The target is the plasmid mobilization relaxosome protein MobC from Salipiger sp. IMCC34102, possibly a single domain of it.

Target sequence: MPKGTKSASHSERRQKTHTVIYRLTPGEVAVLRKAAADTGRAGLNDWARAVALEAAGRPEMSRPVLVRIVGELGRIGVNINQIARHANTHRKVGLEEELKRNLHLMEDAMAQITDALG

Starting minibinder: MSEEEEEEDDDDEEIEILKDLISDWPSIDESTKKALKDPDLSEEERELLKLVAKKAGVISILLIFLLNYVIFRRS

A model of the two together, with the target as the first chain:
Amino acid sequence: MPKGTKSASHSERRQKTHTVIYRLTPGEVAVLRKAAADTGRAGLNDWARAVALEAAGRPEMSRPVLVRIVGELGRIGVNINQIARHANTHRKVGLEEELKRNLHLMEDAMAQITDALG
Amino acid sequence: MSEEEEEEDDDDEEIEILKDLISDWPSIDESTKKALKDPDLSEEERELLKLVAKKAGVISILLIFLLNYVIFRRS
């Protein structure tokens, strides 16, 4: 994938409008830079921001968590669509229980999304 | 040495996954509205379907906020 989109997207949609400045010793920079490199984040500043936000109680949703939530919602959607089709054509034992189960899953997904939006 | 990596394709995948879900999610609203027209539903089943439709509407809105969150956290 070409990289030409980075400059245009970032310059047109800036959301981070404030800068925090602090000074570190060379030893501190080396330690933090190594820690940042181990996480796959874009760099020291990005990593430090994520860690600080997590410590403040505002963790960023990781990709595995996001993929899991999306997968769960996809499954819920398929289940609800199948339930609706069967409710229209003939009655199935357990329709009430399947609806209750999927409502619970929907509530869990809502909570996870709300926590991520913080 | 402050040169940053320019490979952010993983974040683009997160955005595309969310966009796909958001585009598919309205089918639930269609399905629940159609099912609610069935006169043979028990009162319990009808009330549960109404609640599913309500929660699906809230989730639709939350997914849009989540997409915006993922897009903007990259900056």

Nothing here rests on a binding measurement; every structure and every effect is a prediction.

The first variant makes three edits to the starting binder, which serves as the reference: E4->Q, D38->E and D40->P. E4 has no lasting contact, while in the binder's loop D38 grazes target A87 and N88, and D40 grazes target R91. The variant comes out far behind in the prediction. It cannot be placed reliably on the target, so no contacts explain the loss, though proline may restrict the loop joining the binder's two helices.

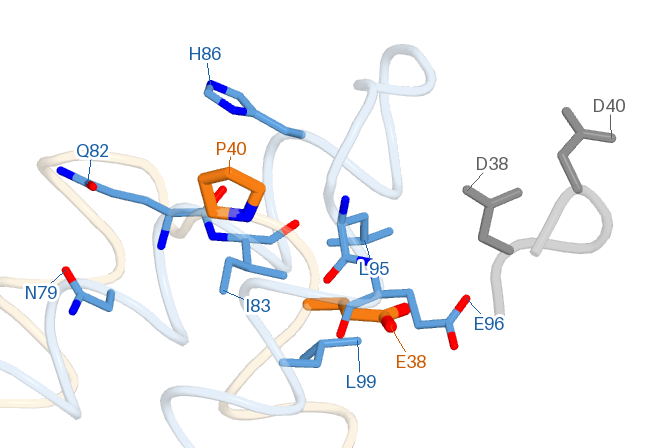
D38->E and D40->P overlaid on the reference pose near target I83, H86 and L95, with old side chains gray, new ones orange and target residues blue. These views use one predicted model apiece and draw its polar contacts as dashes; the text goes by what most predictions agree on, which may be fewer bonds.

V58->K puts a charge in the binder's second helix, where valine rests against target M110. Predicted binding is essentially unchanged, and the edit is not kept. Lysine also lies against M110, probably using the hydrocarbon part of its side chain in place of valine.

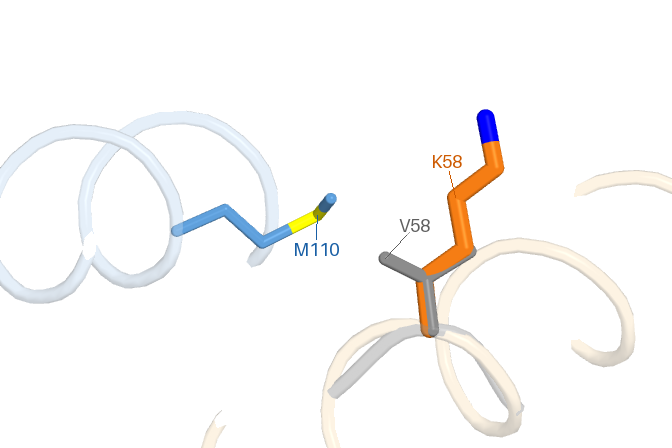
V58->K beside target M110, with the old binder overlaid on the new pose.

The next variant combines E14->T, A56->I and F65->E. In the reference, E14 lies against target R63 and L66, A56 just reaches target M106, and F65 sits on target L117. The combination is predicted to bind better and becomes the reference. T14 keeps the contact with target L66, I56 lightly meets target I80 and M106, and E65 only skims L117. Elsewhere, binder L48 gains target L103 and binder Y69 settles against target M61, while binder S27 loses its hydrogen bond to target N81. Added nonpolar bulk at 56 may help, but no single edit can be credited.

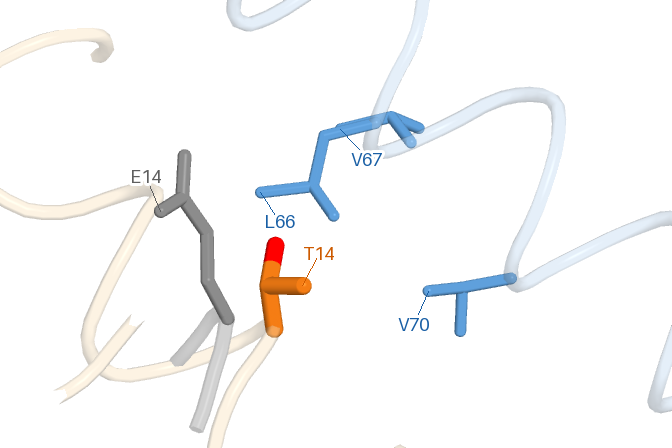
E14->T near target L66, V67 and V70, with the old binder overlaid on the new pose.

I28->T places a smaller, polar residue in the first helix, where isoleucine meets target G77 and I80. The variant comes out level in the prediction, so isoleucine stays. Threonine contacts target I80 and N81 and hydrogen-bonds to the latter, which may offset the lost contact with G77.

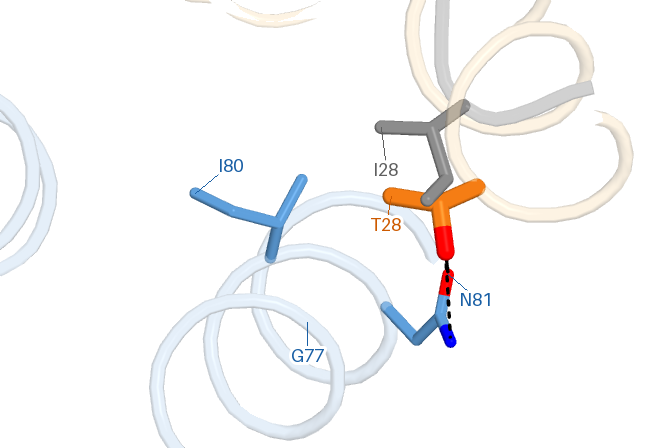
I28->T with target G77, I80 and N81.

L66->A shortens a binder leucine that touches the target's own L66 and I113. This is computed to be strongly unfavorable. Alanine makes only glancing contact with target M61 and L117, and binder Y69 loses its hydrogen bond to the M61 backbone. The leucine likely fills a hydrophobic space that a methyl group cannot, steadying this end of the second helix.

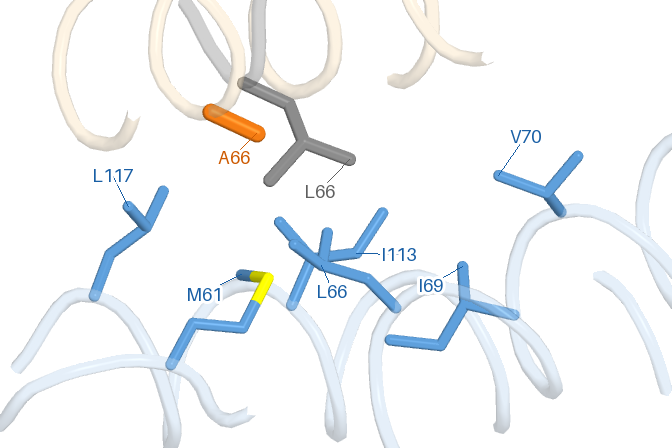
Binder L66->A among target M61, L66, I113 and L117.

E44->A removes a binder acid that lies against another acid, target E96. The prediction shows no real change, and the reference stands. Alanine hardly reaches E96, while binder L49 gains contact with target L99. Any relief from charge repulsion may be small, or canceled by the lost packing.

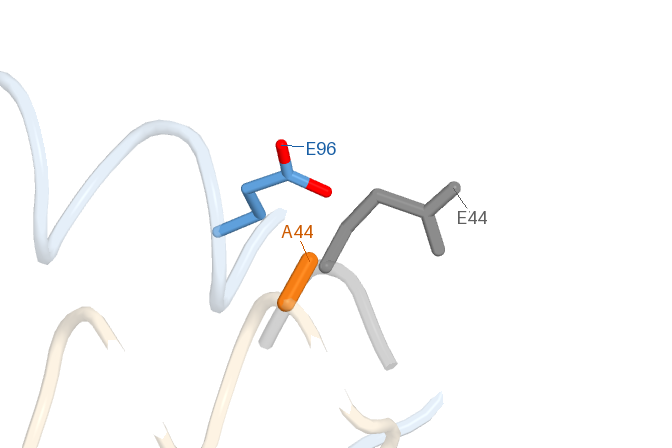
E44->A next to target E96.

I28->F brings an aromatic ring to the position where isoleucine touches target G77 and I80. The edit is predicted to improve binding and is carried forward in the new reference. Phenylalanine covers target G77, I80 and N81. Glycine has no side chain, so G77 plausibly leaves a shallow hollow on the target helix that suits a broad ring. The gain may also be partly indirect: binder D38 forms a salt bridge with target K92, and binder L41 leans on the same lysine, although binder V52 and I59 lose target I80 and L73, respectively.

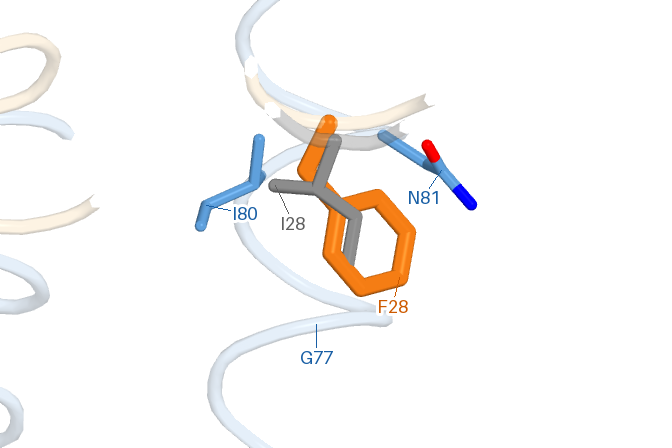
I28->F with target G77, I80 and N81.

L41->Q replaces the loop leucine now resting on target K92 with a polar residue. The variant is predicted to bind worse. Glutamine only brushes target A87 and K92, and new contacts from binder D10 and D11 to target R63 do not make up the difference. Leucine probably offers a better surface for the lysine's hydrocarbon stem.

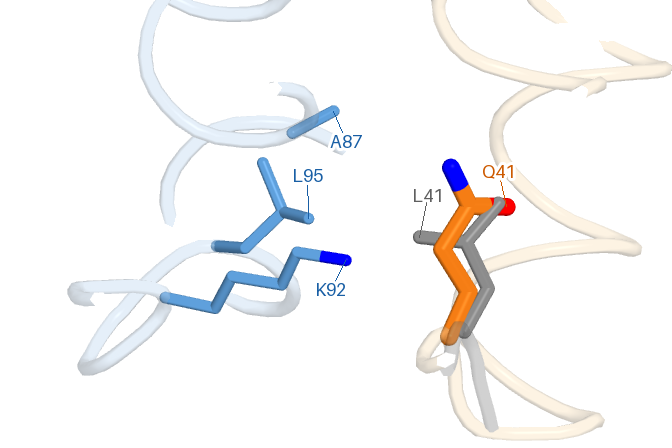
L41->Q near target A87, K92 and L95.

W25->H, V52->I and R73->Q are tried together. Binder W25 lightly touches target L73 and I76, V52 sits against target L103 and M106, and R73 hydrogen-bonds to the backbone of target M61. The prediction puts this variant far behind the reference. No dependable complex emerges, leaving it unclear whether the smaller ring, the bulkier residue at 52 or the loss of arginine is responsible.

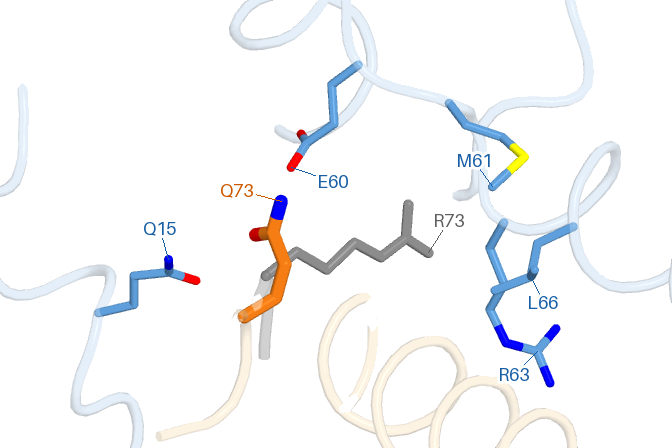
R73->Q overlaid on the reference pose near target E60, M61 and R63.

Another variant carries F28->T, V52->I and V58->K. F28 spans target G77, I80 and N81, V52 meets target L103 and M106, and V58 meets target M110. Together the edits are predicted to impair binding. T28 hydrogen-bonds to N81 but leaves G77, I52 adds target I80 and L99, and K58 keeps M110. Binder D38 and L41 both let go of target K92. Since threonine earlier matched isoleucine at 28 and phenylalanine beat it, losing the ring is a likely cause, though V52->I may contribute.

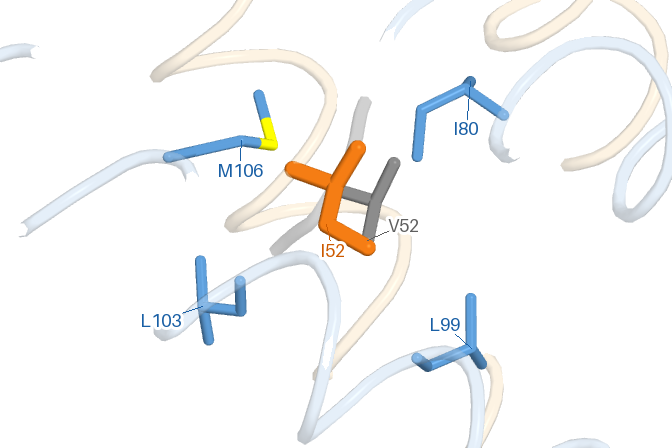
V52->I among target I80, L99, L103 and M106.

W25->H and V58->K now appear with S75->N. In the reference, W25 skims target L73 and I76, V58 rests on target M110, and the terminal S75 grazes target R14 and Q15. Predicted binding is much worse. H25 holds no stable contact, K58 scarcely reaches M110, and N75 lies loosely by target R14, Q15 and K16. Binder L48 and K55 both lose target L103. Both variants containing W25->H fall far behind, which suggests that tryptophan supports the fold or pose, but that edit is not isolated.

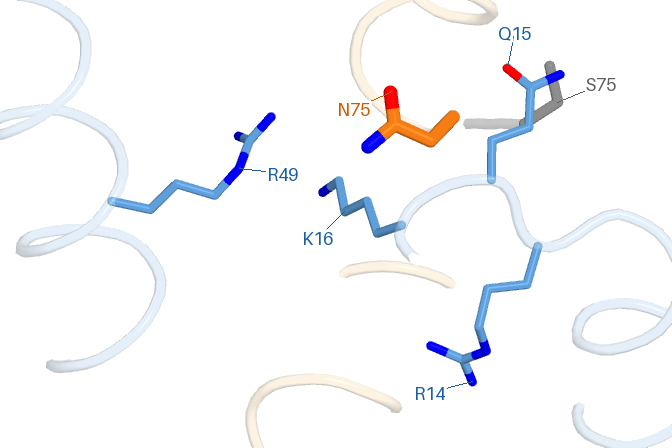
S75->N near target R14, Q15, K16 and R49.

D40->S removes a loop charge at the fringe of target H90 and K92. The computed effect is neutral, and D40 is retained. Serine makes a hydrogen bond to K92, but such a bond at the rim may be worth little because water competes for both partners.

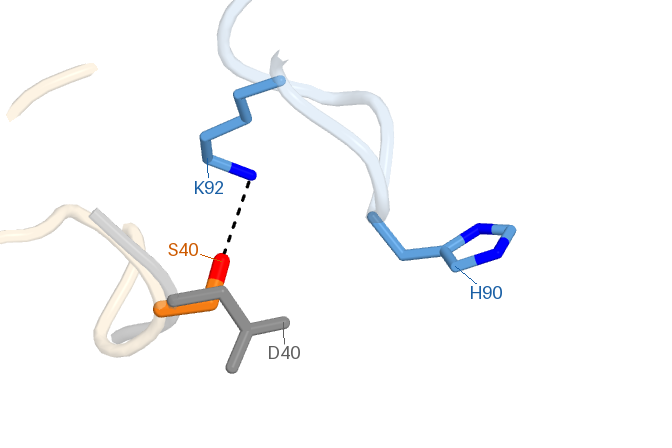
D40->S with target H90 and K92.

S75->N is then made alone, changing the serine that grazes target R14 and Q15. This variant is predicted to bind about as well as the reference and is not adopted. Asparagine settles against Q15 without evident benefit. As V58->K was also neutral alone, albeit in the starting binder, suspicion grows that W25->H drove the loss when the three were combined.

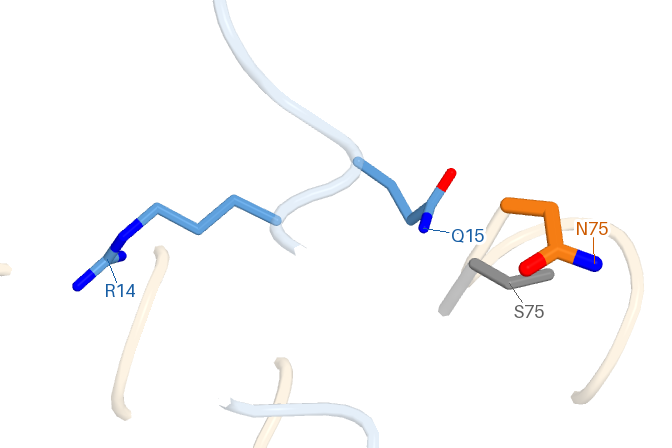
S75->N beside target R14 and Q15.

K55->E, I59->L and F72->D all fall in the second helix. K55 lies along target L103, M106, E107 and M110 and forms a salt bridge with E107; I59 touches target M106 and M110, and F72 just reaches target Q15. The set is computed to be highly unfavorable. E55 still meets M106 and M110 but puts a negative charge near E107, while L59 keeps the same partners and D72 has no lasting contact. Turning attraction into repulsion at 55 is the most evident explanation, although the other edits may share the cost.

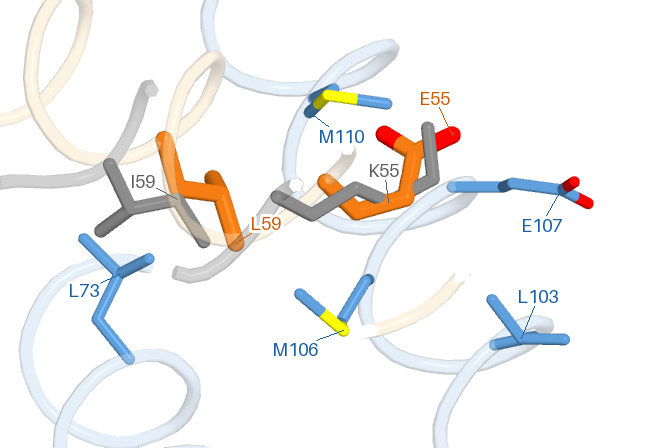
K55->E and I59->L with target L73, L103, M106, E107 and M110.

T32->F, L41->D and I56->F add two rings and a charge. Beforehand, T32 brushes target I80, L41 leans on target K92, and I56 sits against I80. The variant falls far behind in the prediction. Yet F32 reaches target I83 and A84, D41 forms a salt bridge with K92, and F56 contacts target I80 and M106. These contacts do not explain the result. Binder L48 does lose target L103, so the rings may wedge the helices out of position, and the earlier polar replacement of L41 was also unfavorable.

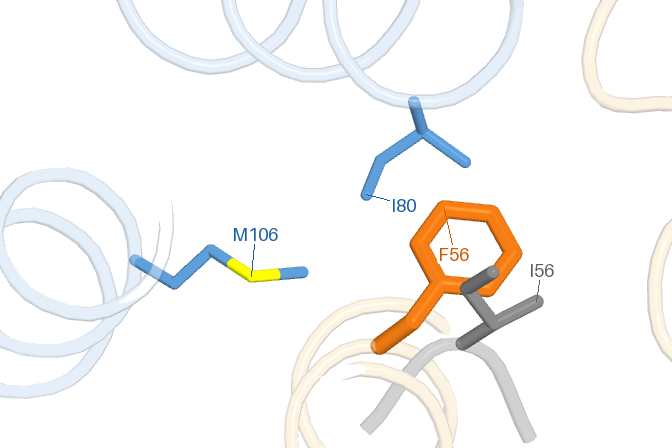
I56->F beside target I80 and M106.

The next edits are E5->G, L21->I and L48->E. E5 has no regular partner, L21 touches target L73, and L48 nestles among target E96, L99, K100 and L103. They are predicted to impair binding severely. The variant has no trustworthy placement, so its contacts are unknown. A carboxylate would plausibly be costly beside two leucines and an acid, and glycine could also weaken the first helix.

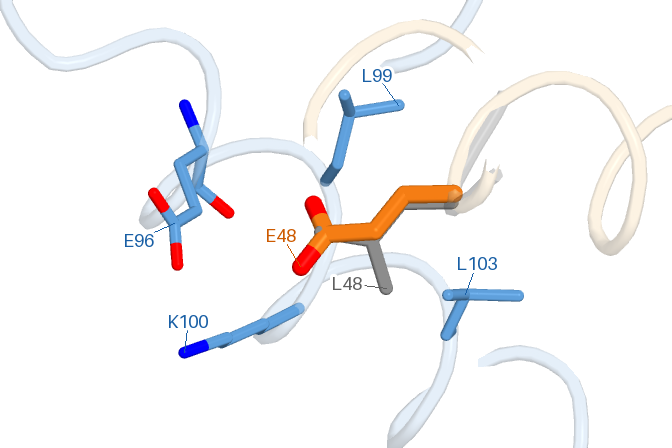
L48->E overlaid on the reference pose among target E96, L99, K100 and L103.

D10->E and D40->E lengthen two acids, and L66->A accompanies them. D10 has a salt bridge with target R63, D40 skims target H90 and K92, and binder L66 rests on target M61 and L66. This variant is predicted to bind far worse. E10 touches R63 without the salt bridge, E40 hydrogen-bonds to H90, and A66 keeps only M61. Binder V70 also loses target L66. Because L66->A alone caused a large predicted loss, it probably accounts for much of this one.

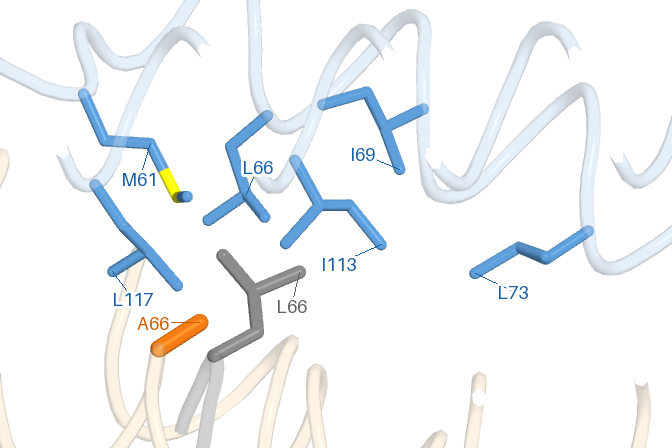
Binder L66->A among target M61, L66, I69, L73, I113 and L117.

E4->L and L48->F are also paired with L66->A. E4 makes no persistent contact, L48 fits among target E96, L99, K100 and L103, and binder L66 meets target M61 and L66. The computed outcome is strongly unfavorable. No reliable bound arrangement is found. The shortened residue at 66 could be enough to explain the loss, so this says little about phenylalanine at 48.

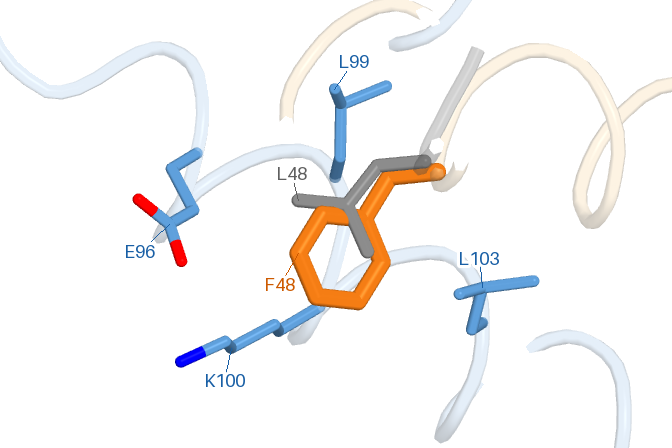
L48->F with target E96, L99, K100 and L103.

The best design overall carries E14->T, I28->F, A56->I and F65->E. It is predicted to bind better than the starting binder, and its interface is modelled with confidence.

Final sequence: MSEEEEEEDDDDETIEILKDLISDWPSFDESTKKALKDPDLSEEERELLKLVAKKIGVISILLIELLNYVIFRRS

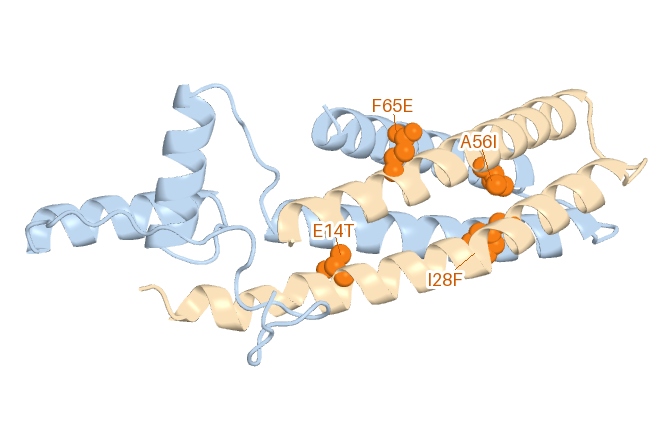
The whole final complex, with the target pale blue, the binder pale orange and side chains that differ from the start as orange spheres.

The predictions favor a binder that lays two helices along the target's long hydrophobic surface. In the first, binder I17, L18 and L21 cover target V70 and L73, and F28 lies over target G77, I80 and N81. That ring is the only improvement traced to a single edit. In the second, binder L48, V52, I59 and L62 follow target L99, L103, M106, M110 and I113, with binder I56 against target I80. Binder position 66 strongly prefers leucine to alanine.

Around this core, the favored design pairs opposite charges: binder K55 with target E107, binder D10 with target R63, and binder D38 with target K92. Binder Y69 and R73 hydrogen-bond to the backbone of target M61. Leucine is preferred at binder position 41, and tryptophan is probably worth keeping at 25. Binder positions 40, 44, 58 and 75 each tolerate a substitution without predicted gain.

The predictions argue against shrinking binder L66 or making L41 polar. Less certainly, since the evidence comes from combined edits, they disfavor acids at binder positions 48 and 55, added rings at both 32 and 56, and proline in the loop. An extra hydrogen bond or salt bridge at the rim does not by itself signal better predicted binding, especially when nonpolar packing is given up to make it.